# Exploring a minibinder against flagellar FliJ

The target is the flagellar protein FliJ from Gammaproteobacteria.

Target sequence: MSPFITDIFAAQQACLDAMRSGDVERTHTAWQRYDERIRRMPLADLLPADLRRVLVGHRALEEAASAARDKLAEQRQTMTRQQDADRAYRSSQAGTVQR

Starting minibinder: MSRRRRSLDEAKDRFEKKLSRWFKKWVRRIEAAIEARRRRRDDDDDDVAEVRELAIELIKSRVRLVRPMFKLFVLFSGDEDSVELLRAAIKALD

The two are predicted to dock like this:
């Protein structure tokens, strides 16, 4: 396996680890490095087997990003309900002057 | 309508246009590489066709990845205007 393909696999793993950590800056850096590797792929010379393995890893990244997005979207939806409840509570307290 | 919301909508539109141009650039690059392989006759036709299919699928998968990654960055930021993050994502597509 070429050193270039090995570097791509390492960059894919770094992206997975970064997304799992929840660290925005780490995720951005890992993605930029992975993108640089993908941009430099020697498509004219790659073996089909190596490219198949890169694609498997890339689809794993796609699945992980979609799962992380869905999880954060659920958390944001929960926070929106909390904000709405807090707003309603504050409005209710403001309206109960006689207390 | 606030200027901040309009700025975000404009940035999203620029992002989508950049992504489309990026995809087209990659397709042209893949086709050029495939043509180079066929000219050299170093591979059989089945291997060349497989490389082409896999490369296109990789770029399609990458397009599908970019949108959830952008949304992750926006959600992680919390209190920053998403326009700056979107501009950074657009720059990464260069």
């Amino acid at each position: 396996m070429s050193p270039f393909i090995t570097d791509i696999f390492a960059a894919q793993q770094a992206c997975l680890d970064a997304m799992r950590s929840g660290d925005v800056e780490r995720t951005h850096t890992a993605w930029q490095r992975y993108d640089e590797r993908i941009r430099r792929m020697p498509l004219a010379d790659l073996l089909p087997a190596d490219l198949r393995r890169v694609l498997v890893g890339h689809r794993a990244l796609e699945e992980a990003a979609s799962a992380a997005r869905d999880k954060l979207a659920e958390q944001r939806q929960t926070m929106t309900r909390q904000q709405d409840a807090d707003r309603a509570y504050r409005s209710s307290q403001a309206g109960t002057v006689q207390r | 309508m606030s200027r901040r919301r309009r700025s975000l909508d404009e940035a999203k539109d620029r992002f989508e246009k950049k992504l489309s141009r990026w995809f087209k650039k990659w397709v042209r690059r893949i086709e050029a590489a495939i043509e180079a392989r066929r000219r050299r006759r170093d591979d059989d036709d089945d291997d060349v066709a497989e490389v082409r299919e896999l490369a296109i699928e990789l770029i399609k998968s990458r397009v599908r990845l970019v949108r959830p990654m952008f949304k992750l960055f926006v959600l992680f930021s919390g209190d920053e205007d998403s326009v700056e993050l979107l501009r950074a994502a657009i720059k990464a597509l260069d």

Every structure and outcome here is computed, not measured: each effect on binding is judged by scoring the interface of a predicted complex.

## 1. I30K + E57L + L65P

The binder's Ile30 grazes the target's Leu43, Glu57 forms a salt bridge with target Arg59, and Leu65 rests against target Leu61 and Glu62.

This variant scores far below the starting design, which remains the current lead. The model cannot place it reliably. Proline probably disrupts the binder's second helix, though the removed salt bridge could also matter.

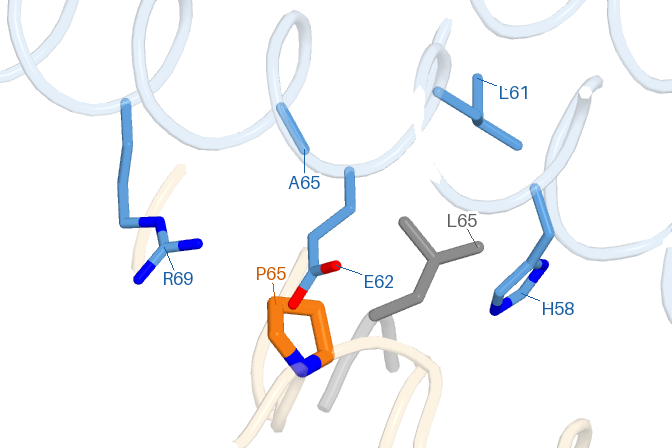
L65P near target Leu61 and Glu62, with the old side chain in gray, the new one in orange and target residues in blue. Only one of the repeated predictions is pictured each time, with dashes for its possible hydrogen bonds; the text counts only contacts that most of the models share.

## 2. R37L + F73V

The binder's Arg37 hydrogen bonds to the backbone of a target loop at Leu43, Ala44 and Leu46. Phe73 lies against the target's Val24, Thr27 and His28.

Computed binding drops sharply, and no convincing complex emerges. Leucine's side chain cannot donate hydrogen bonds, and valine covers less surface than phenylalanine, so either could be responsible.

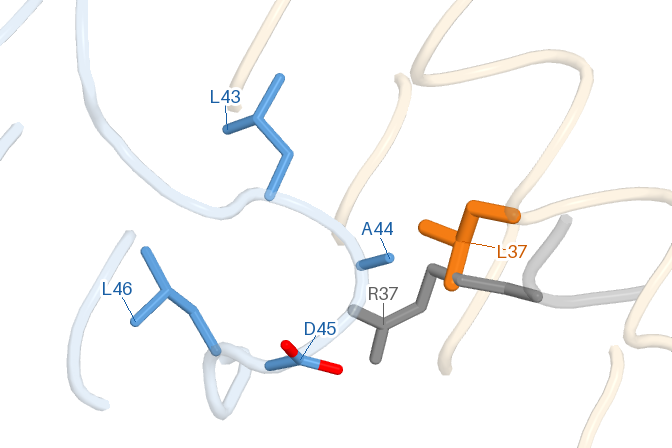
R37L beside the target's Leu43, Ala44 and Leu46.

## 3. R29N + E57A + L75A

On the binder, Arg29 hydrogen bonds to the backbone of target Arg39 and Met41, Glu57 pairs with target Arg59, and Leu75 touches target Leu72 and Arg76.

By the model, the variant is much less likely to bind, and its position is uncertain. All three side chains get shorter, plausibly leaving their partners out of reach.

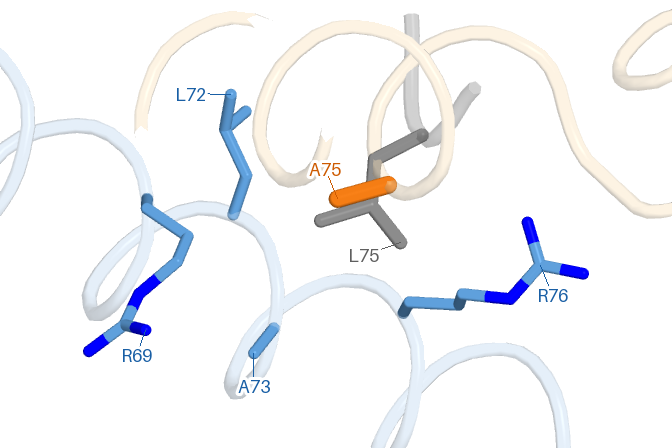
L75A near the target's Leu72 and Arg76.

## 4. E50P + E57W + M69Y

The binder's Glu50 and Glu57 form salt bridges with the target's Arg52 and Arg59, respectively. Met69 nestles among target Met19, Trp31 and Ala65.

The combination is predicted to be very harmful and yields no dependable pose. Losing both charge pairs, putting proline in a helix and fitting a rigid ring into methionine's place are all possible causes.

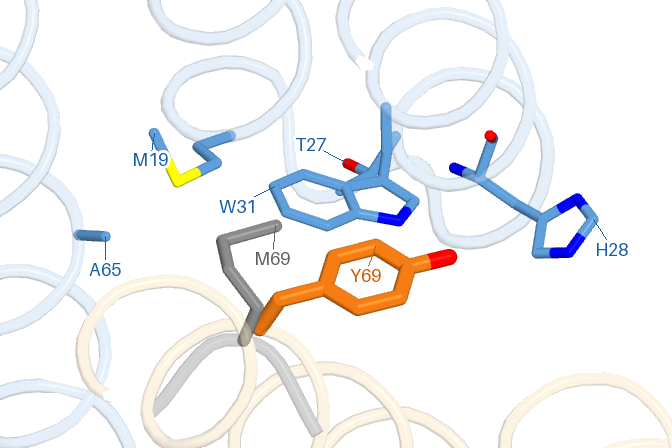
M69Y among the target's Met19, Trp31 and Ala65.

## 5. R29E + L65R

Here the replacements fall on binder Arg29, which bonds to the target backbone, and Leu65, which sits against target Leu61 and Glu62.

A much weaker binder is expected, with no trustworthy placement. Glutamate cannot stand in for arginine as a hydrogen bond donor, and arginine may bring charge to a spot that suits a nonpolar side chain.

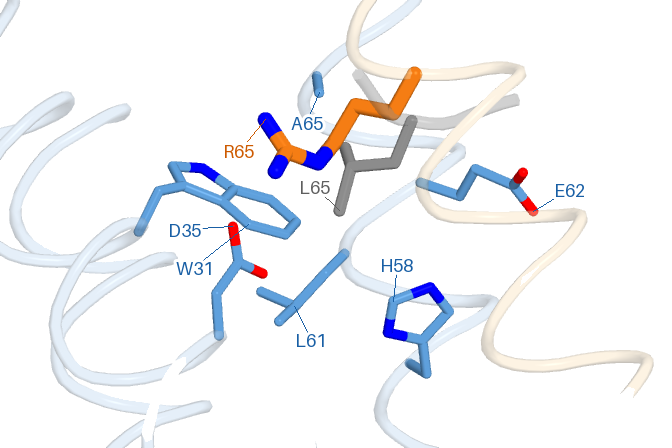
L65R near the target's Trp31, Leu61 and Glu62.

## 6. L58K + F73W

The binder's Leu58 tucks against the target's Met41, Val54, Leu55 and His58, while Phe73 covers the patch around target Val24.

The pair scores far below the current lead, and the model settles on no clear arrangement. Burying lysine's charge in a largely hydrophobic site is a likely cost, although tryptophan's extra bulk may contribute.

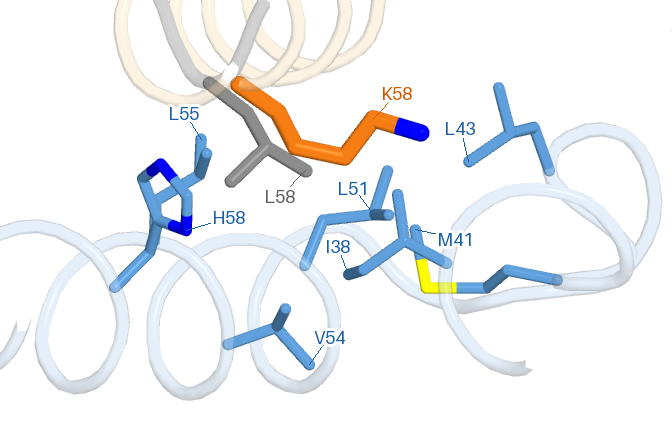
L58K amid the target's Met41, Val54, Leu55 and His58.

## 7. A33P + R37N + L75F

Binder Ala33 touches the target's Leu43 and Ala44, and Arg37 grips the same loop. Leu75 meets target Leu72 and Arg76.

Computed binding goes down steeply, leaving the pose in doubt. Proline may distort the first helix just where the shorter asparagine would struggle to reach the loop. The phenylalanine's effect cannot be separated out.

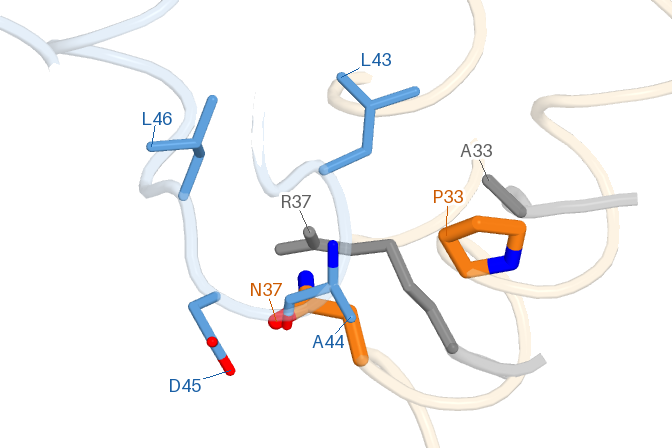
R37N and A33P beside the target loop from Leu43 to Leu46.

## 8. E50D + A55V

The binder's Glu50 leans on target Pro48 and pairs with target Arg52. Ala55 only brushes the target's Leu43 and Leu51.

The model finds this variant far less likely to bind and offers no reliable complex. Even conservative replacements can change the fit: aspartate keeps the charge but shortens the reach, and valine adds branched bulk. Both also favor helices less than the residues they replace.

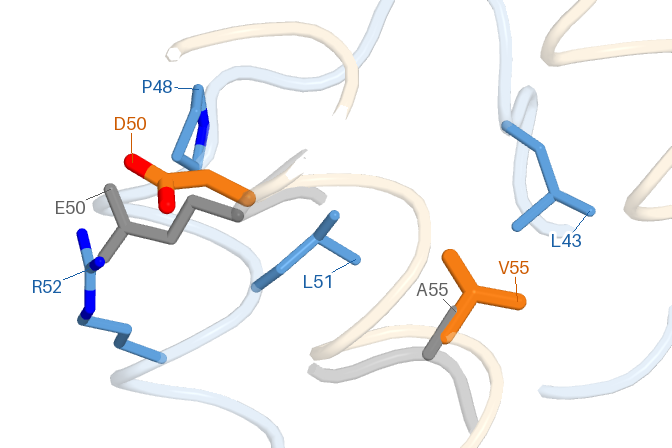
E50D and A55V near the target's Leu43, Pro48, Leu51 and Arg52.

## 9. D47E + A49E + L72F

Binder Asp47 touches target Pro48, while Ala49 has no consistent partner. The binder's Leu72 contacts the target's Ala65, Ala68, Arg69 and Leu72.

Together the replacements are predicted to be harmless but bring no gain, so the starting design stays. Glu47 still meets Pro48, Glu49 remains unengaged, and Phe72 keeps only target Ala68. These positions appear to allow some latitude.

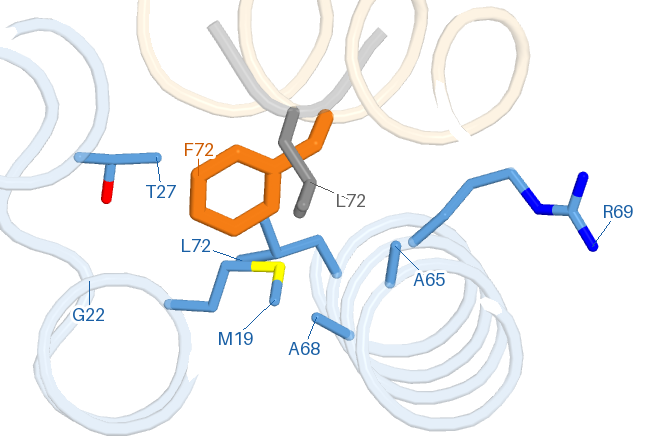
L72F near the target's Ala65, Ala68, Arg69 and Leu72.

## 10. R37G + E50T + R64K

Binder Arg37 holds the target loop, and Glu50 pairs with target Arg52. Arg64 forms a salt bridge with target Glu62 while lying near the like-charged target Arg59.

The result scores well below the current lead, with no credible pose. Lysine preserves a positive charge, so the lost loop bonds and the lost Arg52 pairing are the likelier causes.

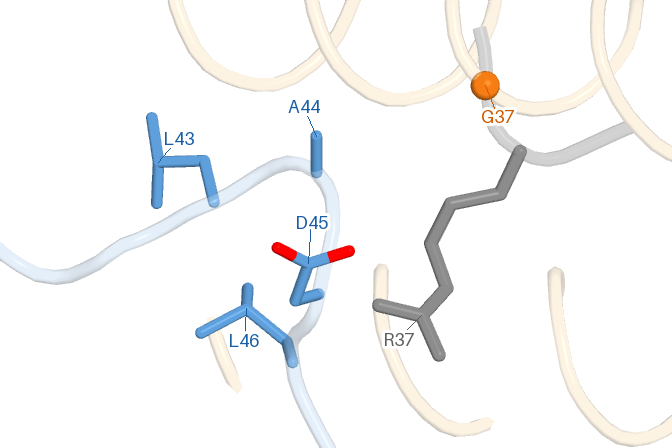
R37G beside the target's Leu43, Ala44 and Leu46.

## 11. S61Q + F73S

The binder's Ser61 hydrogen bonds to target Glu62, and Phe73 rests on target Val24, Thr27 and His28.

This variant is expected to be a weaker binder. Gln61 trades the Glu62 bond for contact with target Leu55 and His58, including a backbone hydrogen bond to the latter. Ser73 finds no lasting partner, and the first helix loses some contacts. Uncovering the Val24 patch may outweigh whatever glutamine adds.

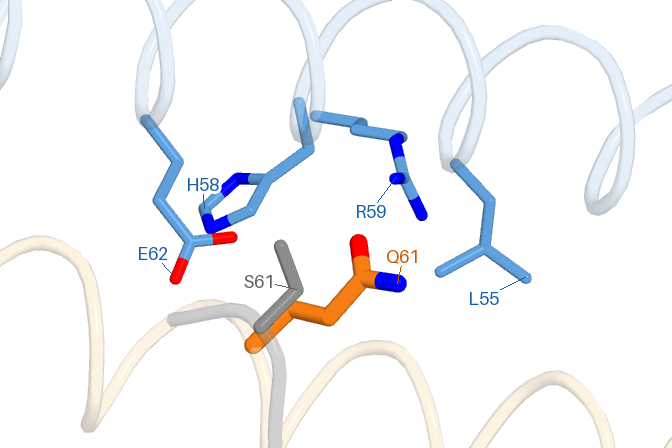
S61Q near the target's Leu55, His58 and Glu62.

## 12. I59N + L72W

Binder Ile59 makes no regular contact with the target. The binder's Leu72 lies against target Ala65, Ala68, Arg69 and Leu72.

Computed binding rises greatly, and this variant becomes the current lead. Trp72 gives up Ala65 but keeps the other partners and extends to the target's Met19, Gly22, Val24 and Thr27. Its broad ring spans two target helices, a plausible source of the gain. Asn59 stays off the interface, though an indirect contribution cannot be excluded.

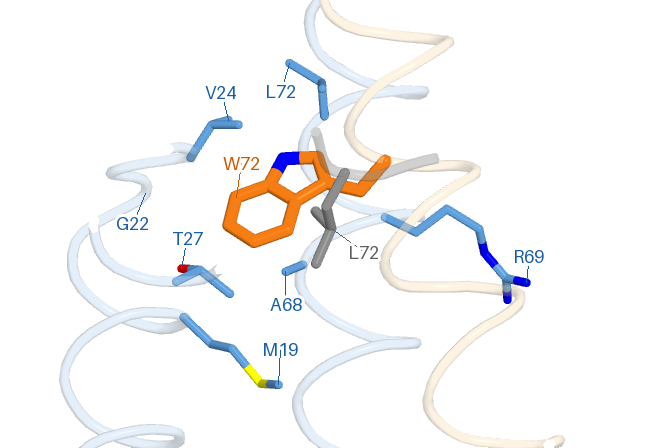
L72W among the target's Met19, Val24, Thr27, Ala68 and Leu72.

## 13. W26T + R29Q + R37F

In the current lead, Trp26 lies against the target's Ile38 and Met41. Binder Arg29 and Arg37 both hydrogen bond to the target backbone.

The set is predicted to be severely harmful, and the model cannot dock it with confidence. Removing a large ring and both arginines probably loosens the first helix's hold.

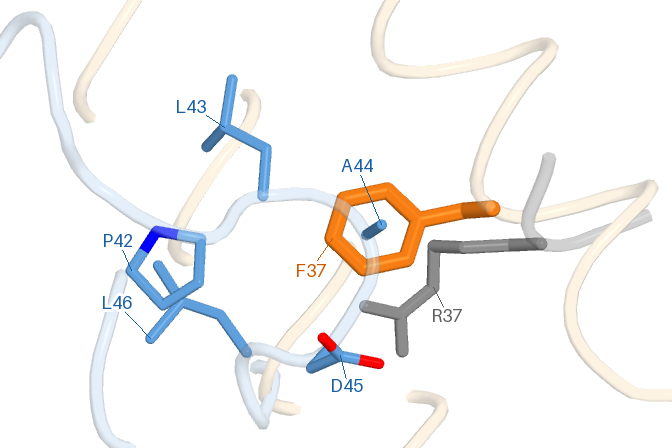
R37F near target Leu43, Ala44 and Leu46, with the variant laid onto the earlier design's pose.

## 14. P68A + W72F + A92S

Binder Pro68 touches the target's Ala65 and Arg69, Trp72 spans the two target helices, and Ala92 meets target Trp31.

The variant scores about level with the current lead and is not carried forward. Ala68 only skims the target, and Phe72 retains just target Ala68 and Arg69. Ser92, however, keeps Trp31 and adds hydrogen bonds to target His28 and Gln32. These may offset the smaller ring, or tryptophan may matter less than its contacts suggest.

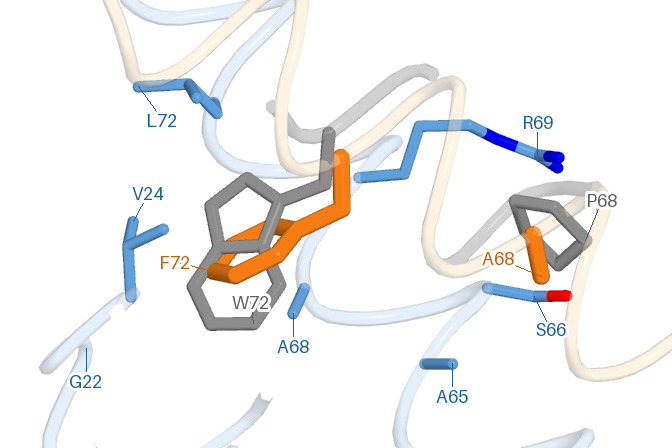
W72F and P68A near the target's Val24, Ala65, Ala68 and Arg69.

## 15. L65N + W72N + F76V

The binder's Leu65 now contacts target Trp31, His58, Leu61 and Glu62. Trp72 and Phe76 both reach the target's Val24 and Leu72.

By the model, binding becomes much less likely. Asn65 loses His58 and Leu61, Asn72 touches only target Arg69, and Val76 no longer reaches Val24. Smaller or polar side chains probably leave too much hydrophobic surface uncovered.

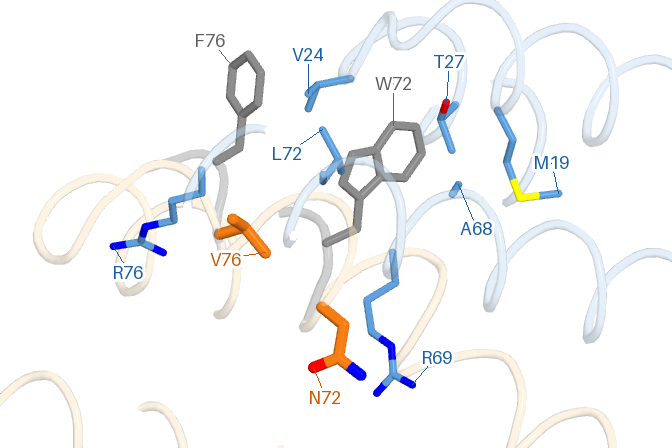
W72N and F76V near the target's Val24, Arg69 and Leu72.

## 16. M69L + K91S + D94R

Binder Met69 rests against the target's Thr27 and Trp31, while Lys91 and Asp94 have no persistent target partners.

Computed binding goes up, making this the current lead. Leu69 keeps Trp31 and exchanges Thr27 for target Ala65. Ser91 stays unengaged, and Arg94 lies against target Arg39 despite their like charges. Elsewhere, binder Leu58 regains target Met41 as Trp26 loses it. Leucine may fit better, but these mixed contacts do not clearly explain the gain.

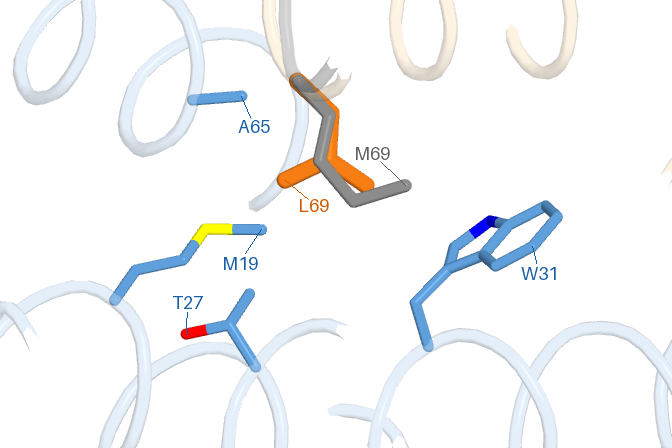
M69L among the target's Thr27, Trp31 and Ala65.

## The final design

The best design carries I59N + L72W from variant 12 and M69L + K91S + D94R from variant 16. It scores far above the start, with a confidently predicted interface.

Final sequence: MSRRRRSLDEAKDRFEKKLSRWFKKWVRRIEAAIEARRRRRDDDDDDVAEVRELAIELNKSRVRLVRPLFKWFVLFSGDEDSVELLRAAISALR

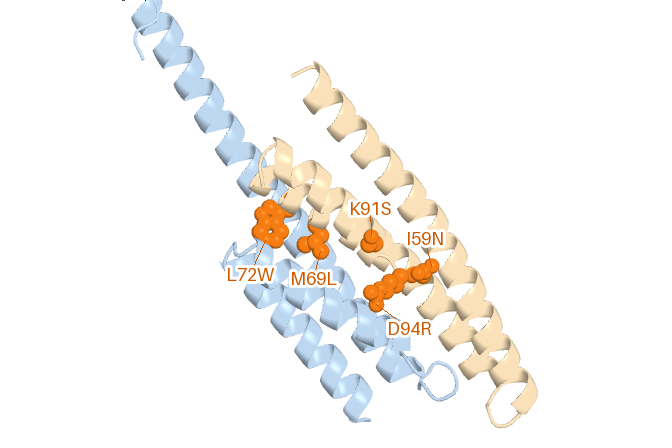
The final complex, with the target in pale blue, the binder in pale orange and side chains that differ from the start as orange spheres.

## What FliJ wants from a binder

Because the replacements came in groups, the lessons for single positions are inferences. The predictions favor hydrophobic side chains along the binder's second helix: Leu58 against target Met41 and Leu55, Leu65 against target Leu61, and leucine or methionine at 69 against target Trp31. Near target Val24, they favor Phe73 and Phe76 alongside a large nonpolar residue at 72, where tryptophan reaches furthest and phenylalanine is tolerated.

Around this core, they favor long charged side chains: Arg37 for the backbone of the target's Leu43 to Leu46 loop, Glu50 for target Arg52 and Glu57 for target Arg59. Arg29 also looks worth keeping, although its bonds are absent from the final model.

The patterns to avoid, by these predictions, are new prolines within the helices, charged or small polar residues in the hydrophobic core, and replacements that shorten or neutralize those charged anchors.